Student: The target is polyketide cyclase: MPYPQAKVIAYLADFAHAVDWDPGTVSCERLGEGTVGEGSRWHNVTEFRGRRTELTYRLDTYTPDRLVFSGVSKTAETTDDLSFTPGAGSTVITYHATIRFKGLSALASPVLHREFERLGDEITTTMPRAVAQALG

The starting nanobody is: EVQLVESGGGLVQPGGSLTLSCAASGSSISIFAMAWYRQAPGKKRELVAEISSGGSTDYMDSVKGRFTISRDNAKNSVYLQMNSLRAEDTAVYYCAAYARLTRRTFTIHWGQGTLVTVSS

Computed backbone of the complex, before any changes:
Amino acid sequence: MPYPQAKVIAYLADFAHAVDWDPGTVSCERLGEGTVGEGSRWHNVTEFRGRRTELTYRLDTYTPDRLVFSGVSKTAETTDDLSFTPGAGSTVITYHATIRFKGLSALASPVLHREFERLGDEITTTMPRAVAQALG
Amino acid sequence: EVQLVESGGGLVQPGGSLTLSCAASGSSISIFAMAWYRQAPGKKRELVAEISSGGSTDYMDSVKGRFTISRDNAKNSVYLQMNSLRAEDTAVYYCAAYARLTRRTFTIHWGQGTLVTVSS
């Protein structure tokens, strides 16, 4: 039985689940109530290079084949862009994360970008596992 | 596009053995991590065993020492040897494949499942 794309997307749309698939996420709590949709927000605590950073994430785009989240902290702005392509018995996920460092952090940008990319590469292993386990 | 077909399920007595097979077609599995999941009626799907593209294995605690996952890249197949079967192993077993396709793209593939029933 093919794995329904809608269930994959709904699991990932709730950003609180990032604790399951993002090794950098320490905690992630929904802000507000109601069904997850565009405009939903989370308070996220991320560990990056041994330091904990708090971000507010917002779900900017939620369609049958795309999720886009934006995150804001004192030191950075992030975007997590997920595209979904269904197939017979499969889902192809394209995950593209970007980060823009602010203020003095921008001066160390090449080093910080390298670590950000490394963590994103790890997600290509952890996300499929978390999705497969959660959607039963 | 990879397609996965499981086989080898059936009815077996407690203490018995079965070998599940997962045949892949459409693409080589050599780059894929392969896994077996199972889902009992009314329960969430759970990871049973996983084997990396390089051959490293991992198992859920309740099957360690009883189940063995293996891969044969030349035959494009993955196997689950199940020994000392128990009633709680009754479930539909699913083969899964994960691969990083590009730096930013990965895929999850599922088979259709094969039923294993452990019963006297």
């Amino acid at each position: 039985m093919p794995y329904p794309q809608a269930k994959v997307i709904a699991y990932l749309a709730d950003f609180a689940h990032a604790v399951d698939w993002d090794p950098g996420t320490v905690s992630c709590e929904r802000l507000g109530e109601g069904t997850v949709g565009e405009g939903s927000r989370w308070h996220n605590v991320t560990e990056f290079r041994g330091r904990r950073t708090e971000l507010t994430y917002r779900l900017d785009t939620y369609t049958p084949d795309r999720l886009v989240f934006s995150g804001v902290s004192k030191t950075a702005e992030t975007t997590d862009d997920l595209s979904f392509t269904p197939g017979a018995g499969s889902t192809v996920i394209t995950y593209h994360a970007t980060i823009r460092f602010k203020g003095l952090s921008a001066l160390a940008s090449p080093v910080l970008h390298r670590e950000f990319e490394r963590l994103g590469d790890e997600i290509t292993t952890t996300m499929p596992r978390a999705v497969a386990q959660a959607l039963g | 596009e990879v397609q996965l077909v499981e086989s080898g399920g059936g009815l077996v007595q407690p203490g018995g053995s079965l070998t599940l097979s997962c045949a892949a077609s459409g693409s080589s599995i050599s780059i894929f991590a392969m896994a077996w999941y199972r889902q009992a009626p009314g329960k969430k799907r759970e990871l049973v065993a996983e084997i990396s593209s390089g051959g490293s294995t991992d198992y859920m605690d309740s099957v360690k020492g009883r189940f063995t996952i293996s891969r044969d890249n030349a035959k494009n197949s993955v196997y689950l040897q199940m020994n000392s079967l128990r009633a709680e192993d009754t479930a539909v077993y699913y083969c899964a494949a994960y691969a990083r396709l590009t730096r930013r793209t990965f895929t999850i593939h599922w088979g259709q499942g094969t039923l294993v029933t452990v019963s006297s």

All structures and binding changes here are predicted, not measured. What does R100Y/T105S do in the first round?

Tutor: Predicted binding is reduced. These mutations in the binder's CDR3 loop replace a positive charge with an aromatic ring and remove a methyl group. Neither design has a reliable placement on the target, so contacts cannot explain the difference.

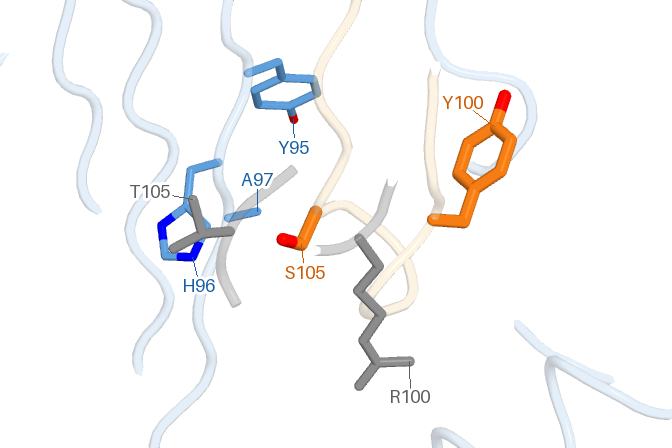
R100Y/T105S near target Y95, H96 and A97, with the old binder overlaid on the new pose, old side chains gray, new ones orange and target residues blue. Here and below, any dashes link polar atoms that lie close in one sampled model; the description keeps to bonds found in a majority of the models.

Student: What about F106A?

Tutor: The predicted effect is negative. A large CDR3 ring shrinks to a methyl group, and the binder's position remains uncertain.

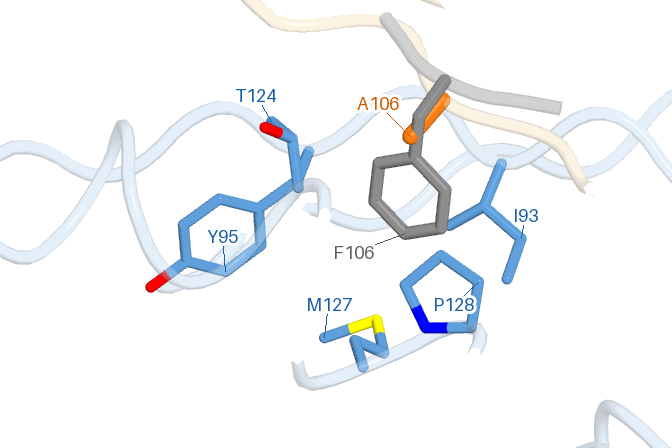
F106A with target I93, Y95, T124, M127 and P128.

Student: And R104P/T105E?

Tutor: This reduces predicted binding too. Proline restricts the CDR3 backbone and removes its amide hydrogen, while glutamate adds negative charge. Without a dependable pose or separate tests, neither can be blamed.

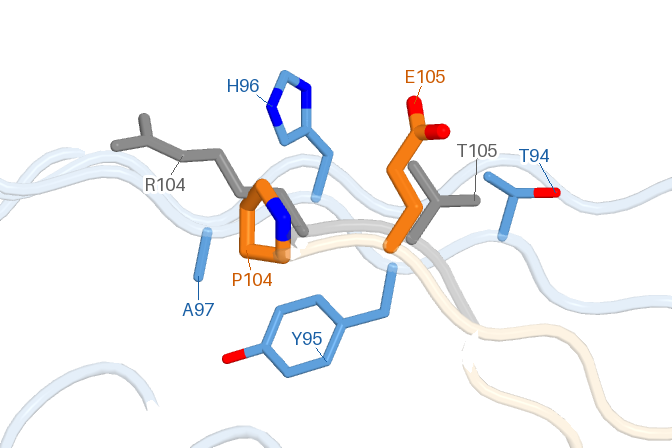
R104P/T105E near target T94, Y95, H96 and A97, with the old binder overlaid on the new pose.

Student: How does Y98R/F106Y fare?

Tutor: Its predicted effect is negative. CDR3 trades one ring for a positive charge and gains a hydroxyl on another, still without a clear way to dock.

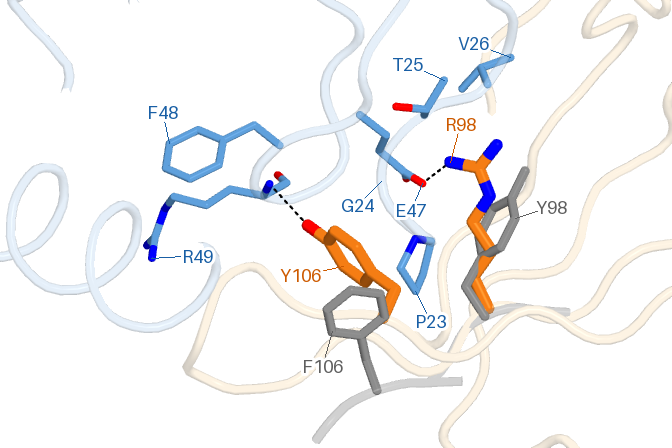
Y98R/F106Y near target P23, G24, E47 and F48, with the old binder overlaid on the new pose.

Student: What happens with R100Y/T105L?

Tutor: Predicted binding is reduced. Both mutations make CDR3 more hydrophobic, but no trustworthy interface emerges.

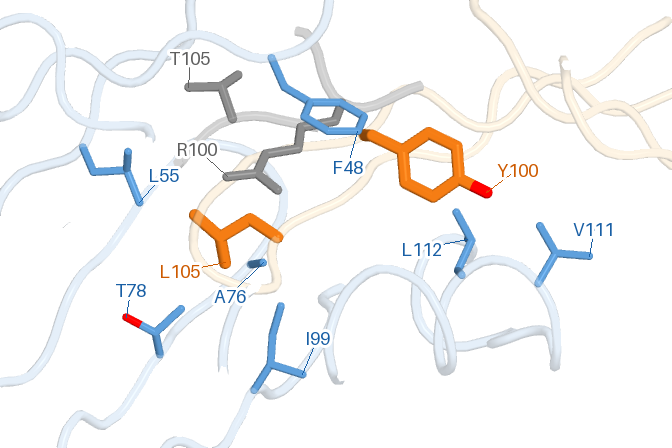
R100Y/T105L near target F48, L55, I99 and V111, with the old binder overlaid on the new pose.

Student: And R100Y alone?

Tutor: The predicted effect is again negative, so this swap is unfavorable even with binder T105 intact. The pose is too uncertain to say why. The starting sequence remains the best design so far.

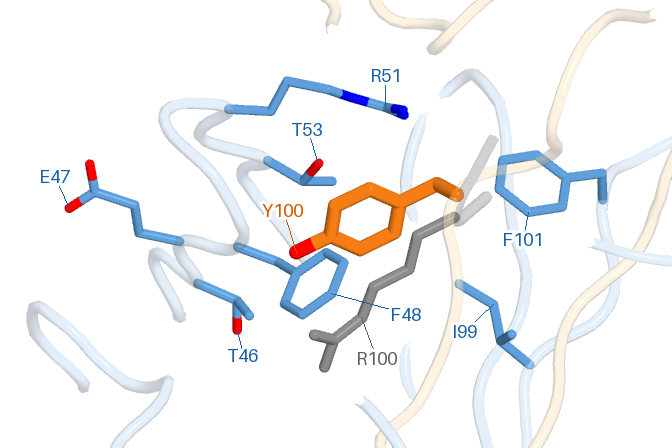
R100Y near target T46, E47, F48 and R51, with the old binder overlaid on the new pose.

Student: What does R104F do?

Tutor: Predicted binding is improved, making this the best design so far. The binder now has a well-defined pose, in which F104 of CDR3 forms a backbone-to-backbone hydrogen bond with target Y95 and rests against target H96. The ring may help settle the loop alongside that target strand, although the backbone bond itself needs no phenylalanine.

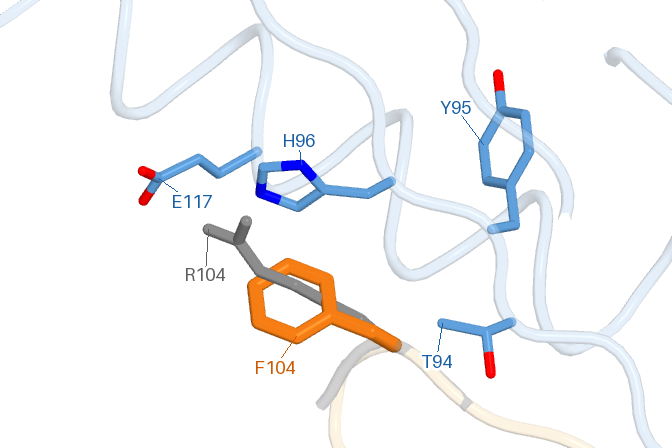
R104F with target T94, Y95, H96 and E117.

Student: Keeping that mutation, what about F106L?

Tutor: Predicted binding is sharply reduced. Binder F106 pairs its backbone with target I93 and nestles among target I93, T124, M127 and P128, between a strand and a helix. With leucine, the defined pose is lost. Leucine is hydrophobic too, so this patch probably needs the ring's size or flat shape. F106 stays.

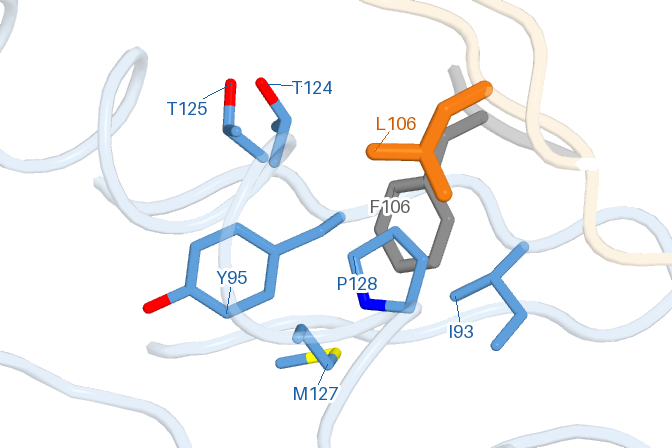
F106L near target I93, Y95, T124, M127 and P128, with the variant overlaid on the earlier pose.

Student: What comes of A99Q/F104R?

Tutor: The predicted effect is positive, and both carry forward. The restored binder R104 keeps the backbone bond to target Y95. Instead of touching target H96, it lies against G120, hydrogen-bonds to the backbone of E117 and forms salt bridges with E117 and D121, an acidic patch suited to arginine.

Elsewhere, the binder's framework gains contacts from R45 to target G136 and from L47 to target R129 and Q133. Binder Q39 and R103 stop packing against target G136 and E117, respectively, and binder I108 loses a backbone bond to target T91.

This design differs from the start only by A99Q, so that CDR3 mutation accounts for the gain over the start. Neither alanine nor glutamine there touches the target consistently, so the effect may be indirect, perhaps through loop shape.

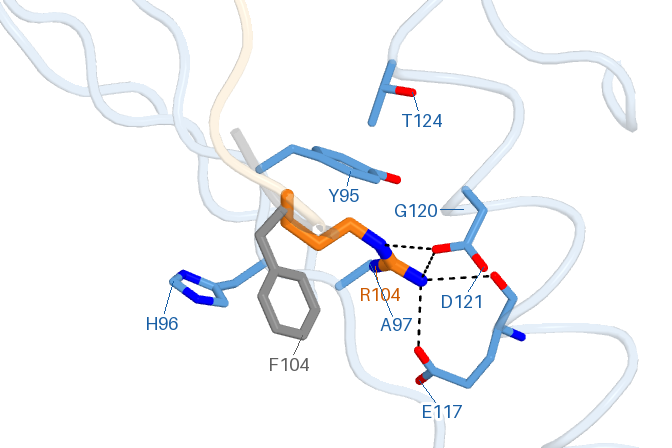
F104R with target Y95, H96, E117, G120 and D121.

Student: How about L101I?

Tutor: Predicted binding is essentially unchanged. Either CDR3 side chain leans on target V92, suggesting that this hydrophobic contact tolerates different branching. Binder T107, I108 and W110 pick up contacts with target M1 or P2, while T107 loses its hydrogen bond to target S90. The best design so far keeps L101.

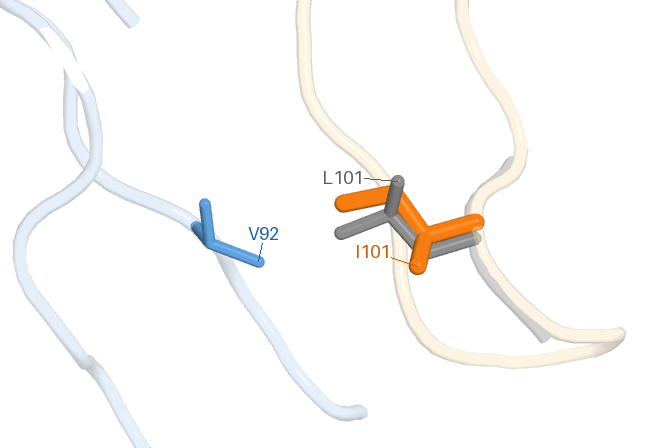
L101I with target V92.

Student: And F106T/T107Y?

Tutor: The predicted effect is strongly negative, and the pair is dropped. Threonine removes the binder ring lying between the target's strand and helix. Bulky tyrosine replaces binder T107, which hydrogen-bonds to target S90 and the T91 backbone and touches V92. The variant has no reliable placement. Losing the ring is a plausible cause, given F106L, but either mutation could contribute.

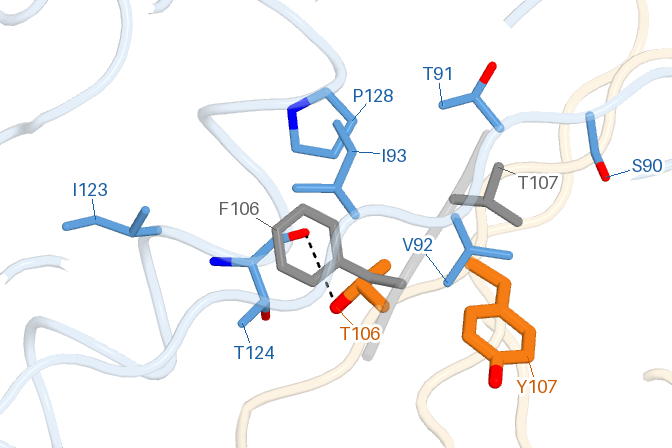
F106T/T107Y with target S90, T91, V92, I93, T124 and P128.

Student: What does E50Q/R104H give?

Tutor: Greatly reduced predicted binding, so neither is adopted in this round. Binder E50, in CDR2, forms a salt bridge with target R129, while binder R104 pairs with target E117 and D121. Glutamine is neutral and histidine mostly so, and the pose becomes uncertain. Lost charge pairing may matter, but this round cannot separate the two mutations.

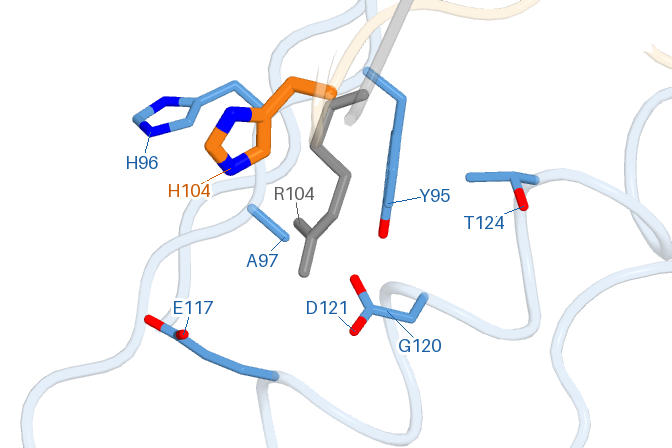
R104H with target Y95, H96, E117, G120 and D121.

Student: What about Y98N/R103H?

Tutor: Predicted binding is reduced steeply, and the best design so far stands. In CDR3, Y98 lies against target helix residues T125 and P128, and R103 forms a salt bridge with target D121. The variant no longer docks clearly. A smaller side chain and a lost charge could each loosen the modelled hold on that helix.

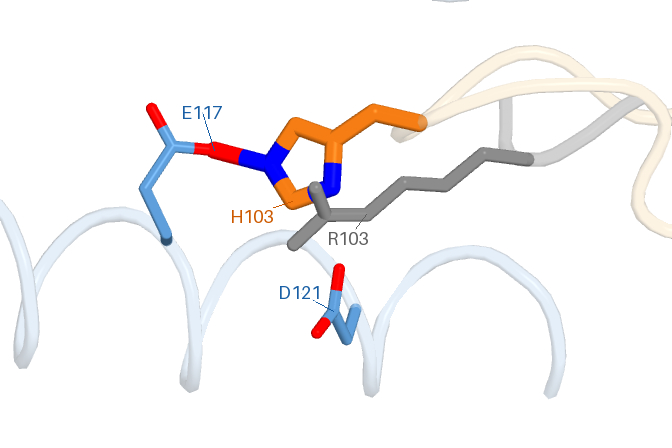
R103H with target E117 and D121.

Student: And T105V/H109D?

Tutor: This pair has a large negative predicted effect and is discarded. Binder T105 hydrogen-bonds to target T94, and valine has a similar shape but no hydroxyl. Binder H109 only grazes target A88 and S90, but aspartate puts a negative charge at that end of CDR3. The pose becomes unreliable, and either change might be responsible.

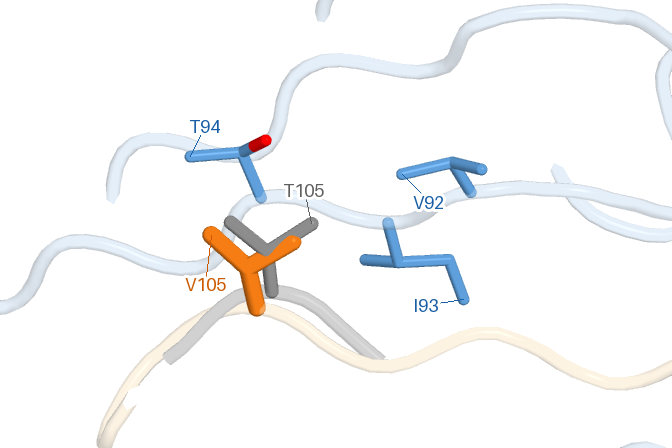
T105V with target V92, I93 and T94.

Student: How does R104H/T105Q fare?

Tutor: Predicted binding is greatly improved, and both are kept. Binder H104 retains the backbone pairing with target Y95, adds another hydrogen bond to that backbone and settles against target H96. Binder Q105 preserves the hydrogen bond to target T94 and now packs against it too. In the framework, K44 gains contact with target G136, and R45 forms a backbone bond to it.

The salt bridges from binder R104 and R103 disappear, as does the bond from binder L47 to target Q133. A closer fit along the strand may outweigh those losses, though neither mutation earns the credit alone. Since histidine is compatible here, E50Q becomes the likelier cause of the earlier E50Q/R104H setback.

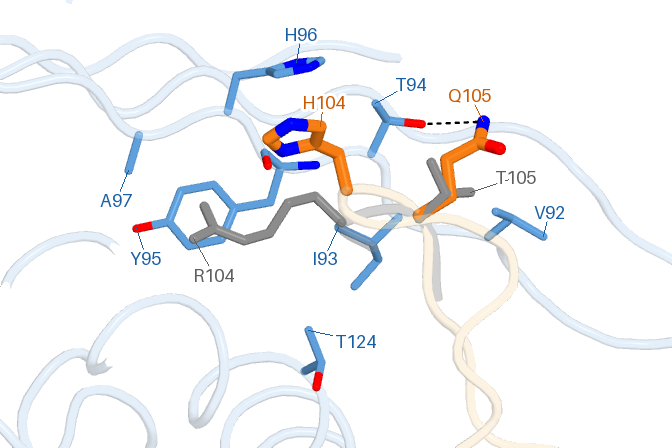
R104H/T105Q with target V92, I93, T94, Y95 and H96.

Student: Which design is best overall?

Tutor: The one carrying A99Q/R104H/T105Q, with a confidently modelled interface and predicted binding far better than the start: EVQLVESGGGLVQPGGSLTLSCAASGSSISIFAMAWYRQAPGKKRELVAEISSGGSTDYMDSVKGRFTISRDNAKNSVYLQMNSLRAEDTAVYYCAAYQRLTRHQFTIHWGQGTLVTVSS

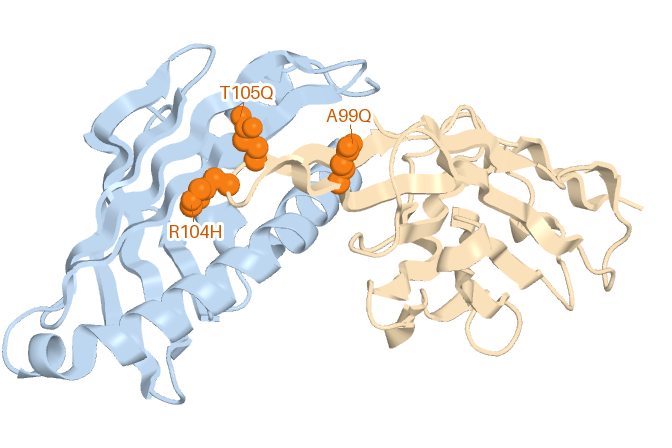
The final complex, with the target pale blue, the binder pale orange and the side chains of A99Q/R104H/T105Q as orange spheres.

Student: What does this target want from a binder?

Tutor: The predictions favor a CDR3 running alongside the target strand from S90 to H96, with binder positions 104 and 106 pairing backbones with target Y95 and I93. They favor phenylalanine at 106, reaching toward the helix, and histidine at 104 together with glutamine at 105. The binder's small, polar T107 supplies hydrogen bonds, leucine or isoleucine at 101 covers target V92, and Q99 seems to help indirectly.

Along the target helix, the preferred design places its aromatic Y98 against target T125, P128 and R129, its positive R100 by target D121, and its negative E50 by target R129. Framework residues, including Y37, K44 and R45, cover the helix's end and target G136.

The predictions argue against shrinking binder F106 or putting tyrosine at 100. More tentatively, because these mutations come in pairs, they discourage neutralizing binder E50, removing the ring at 98, enlarging 107 or making 105 hydrophobic.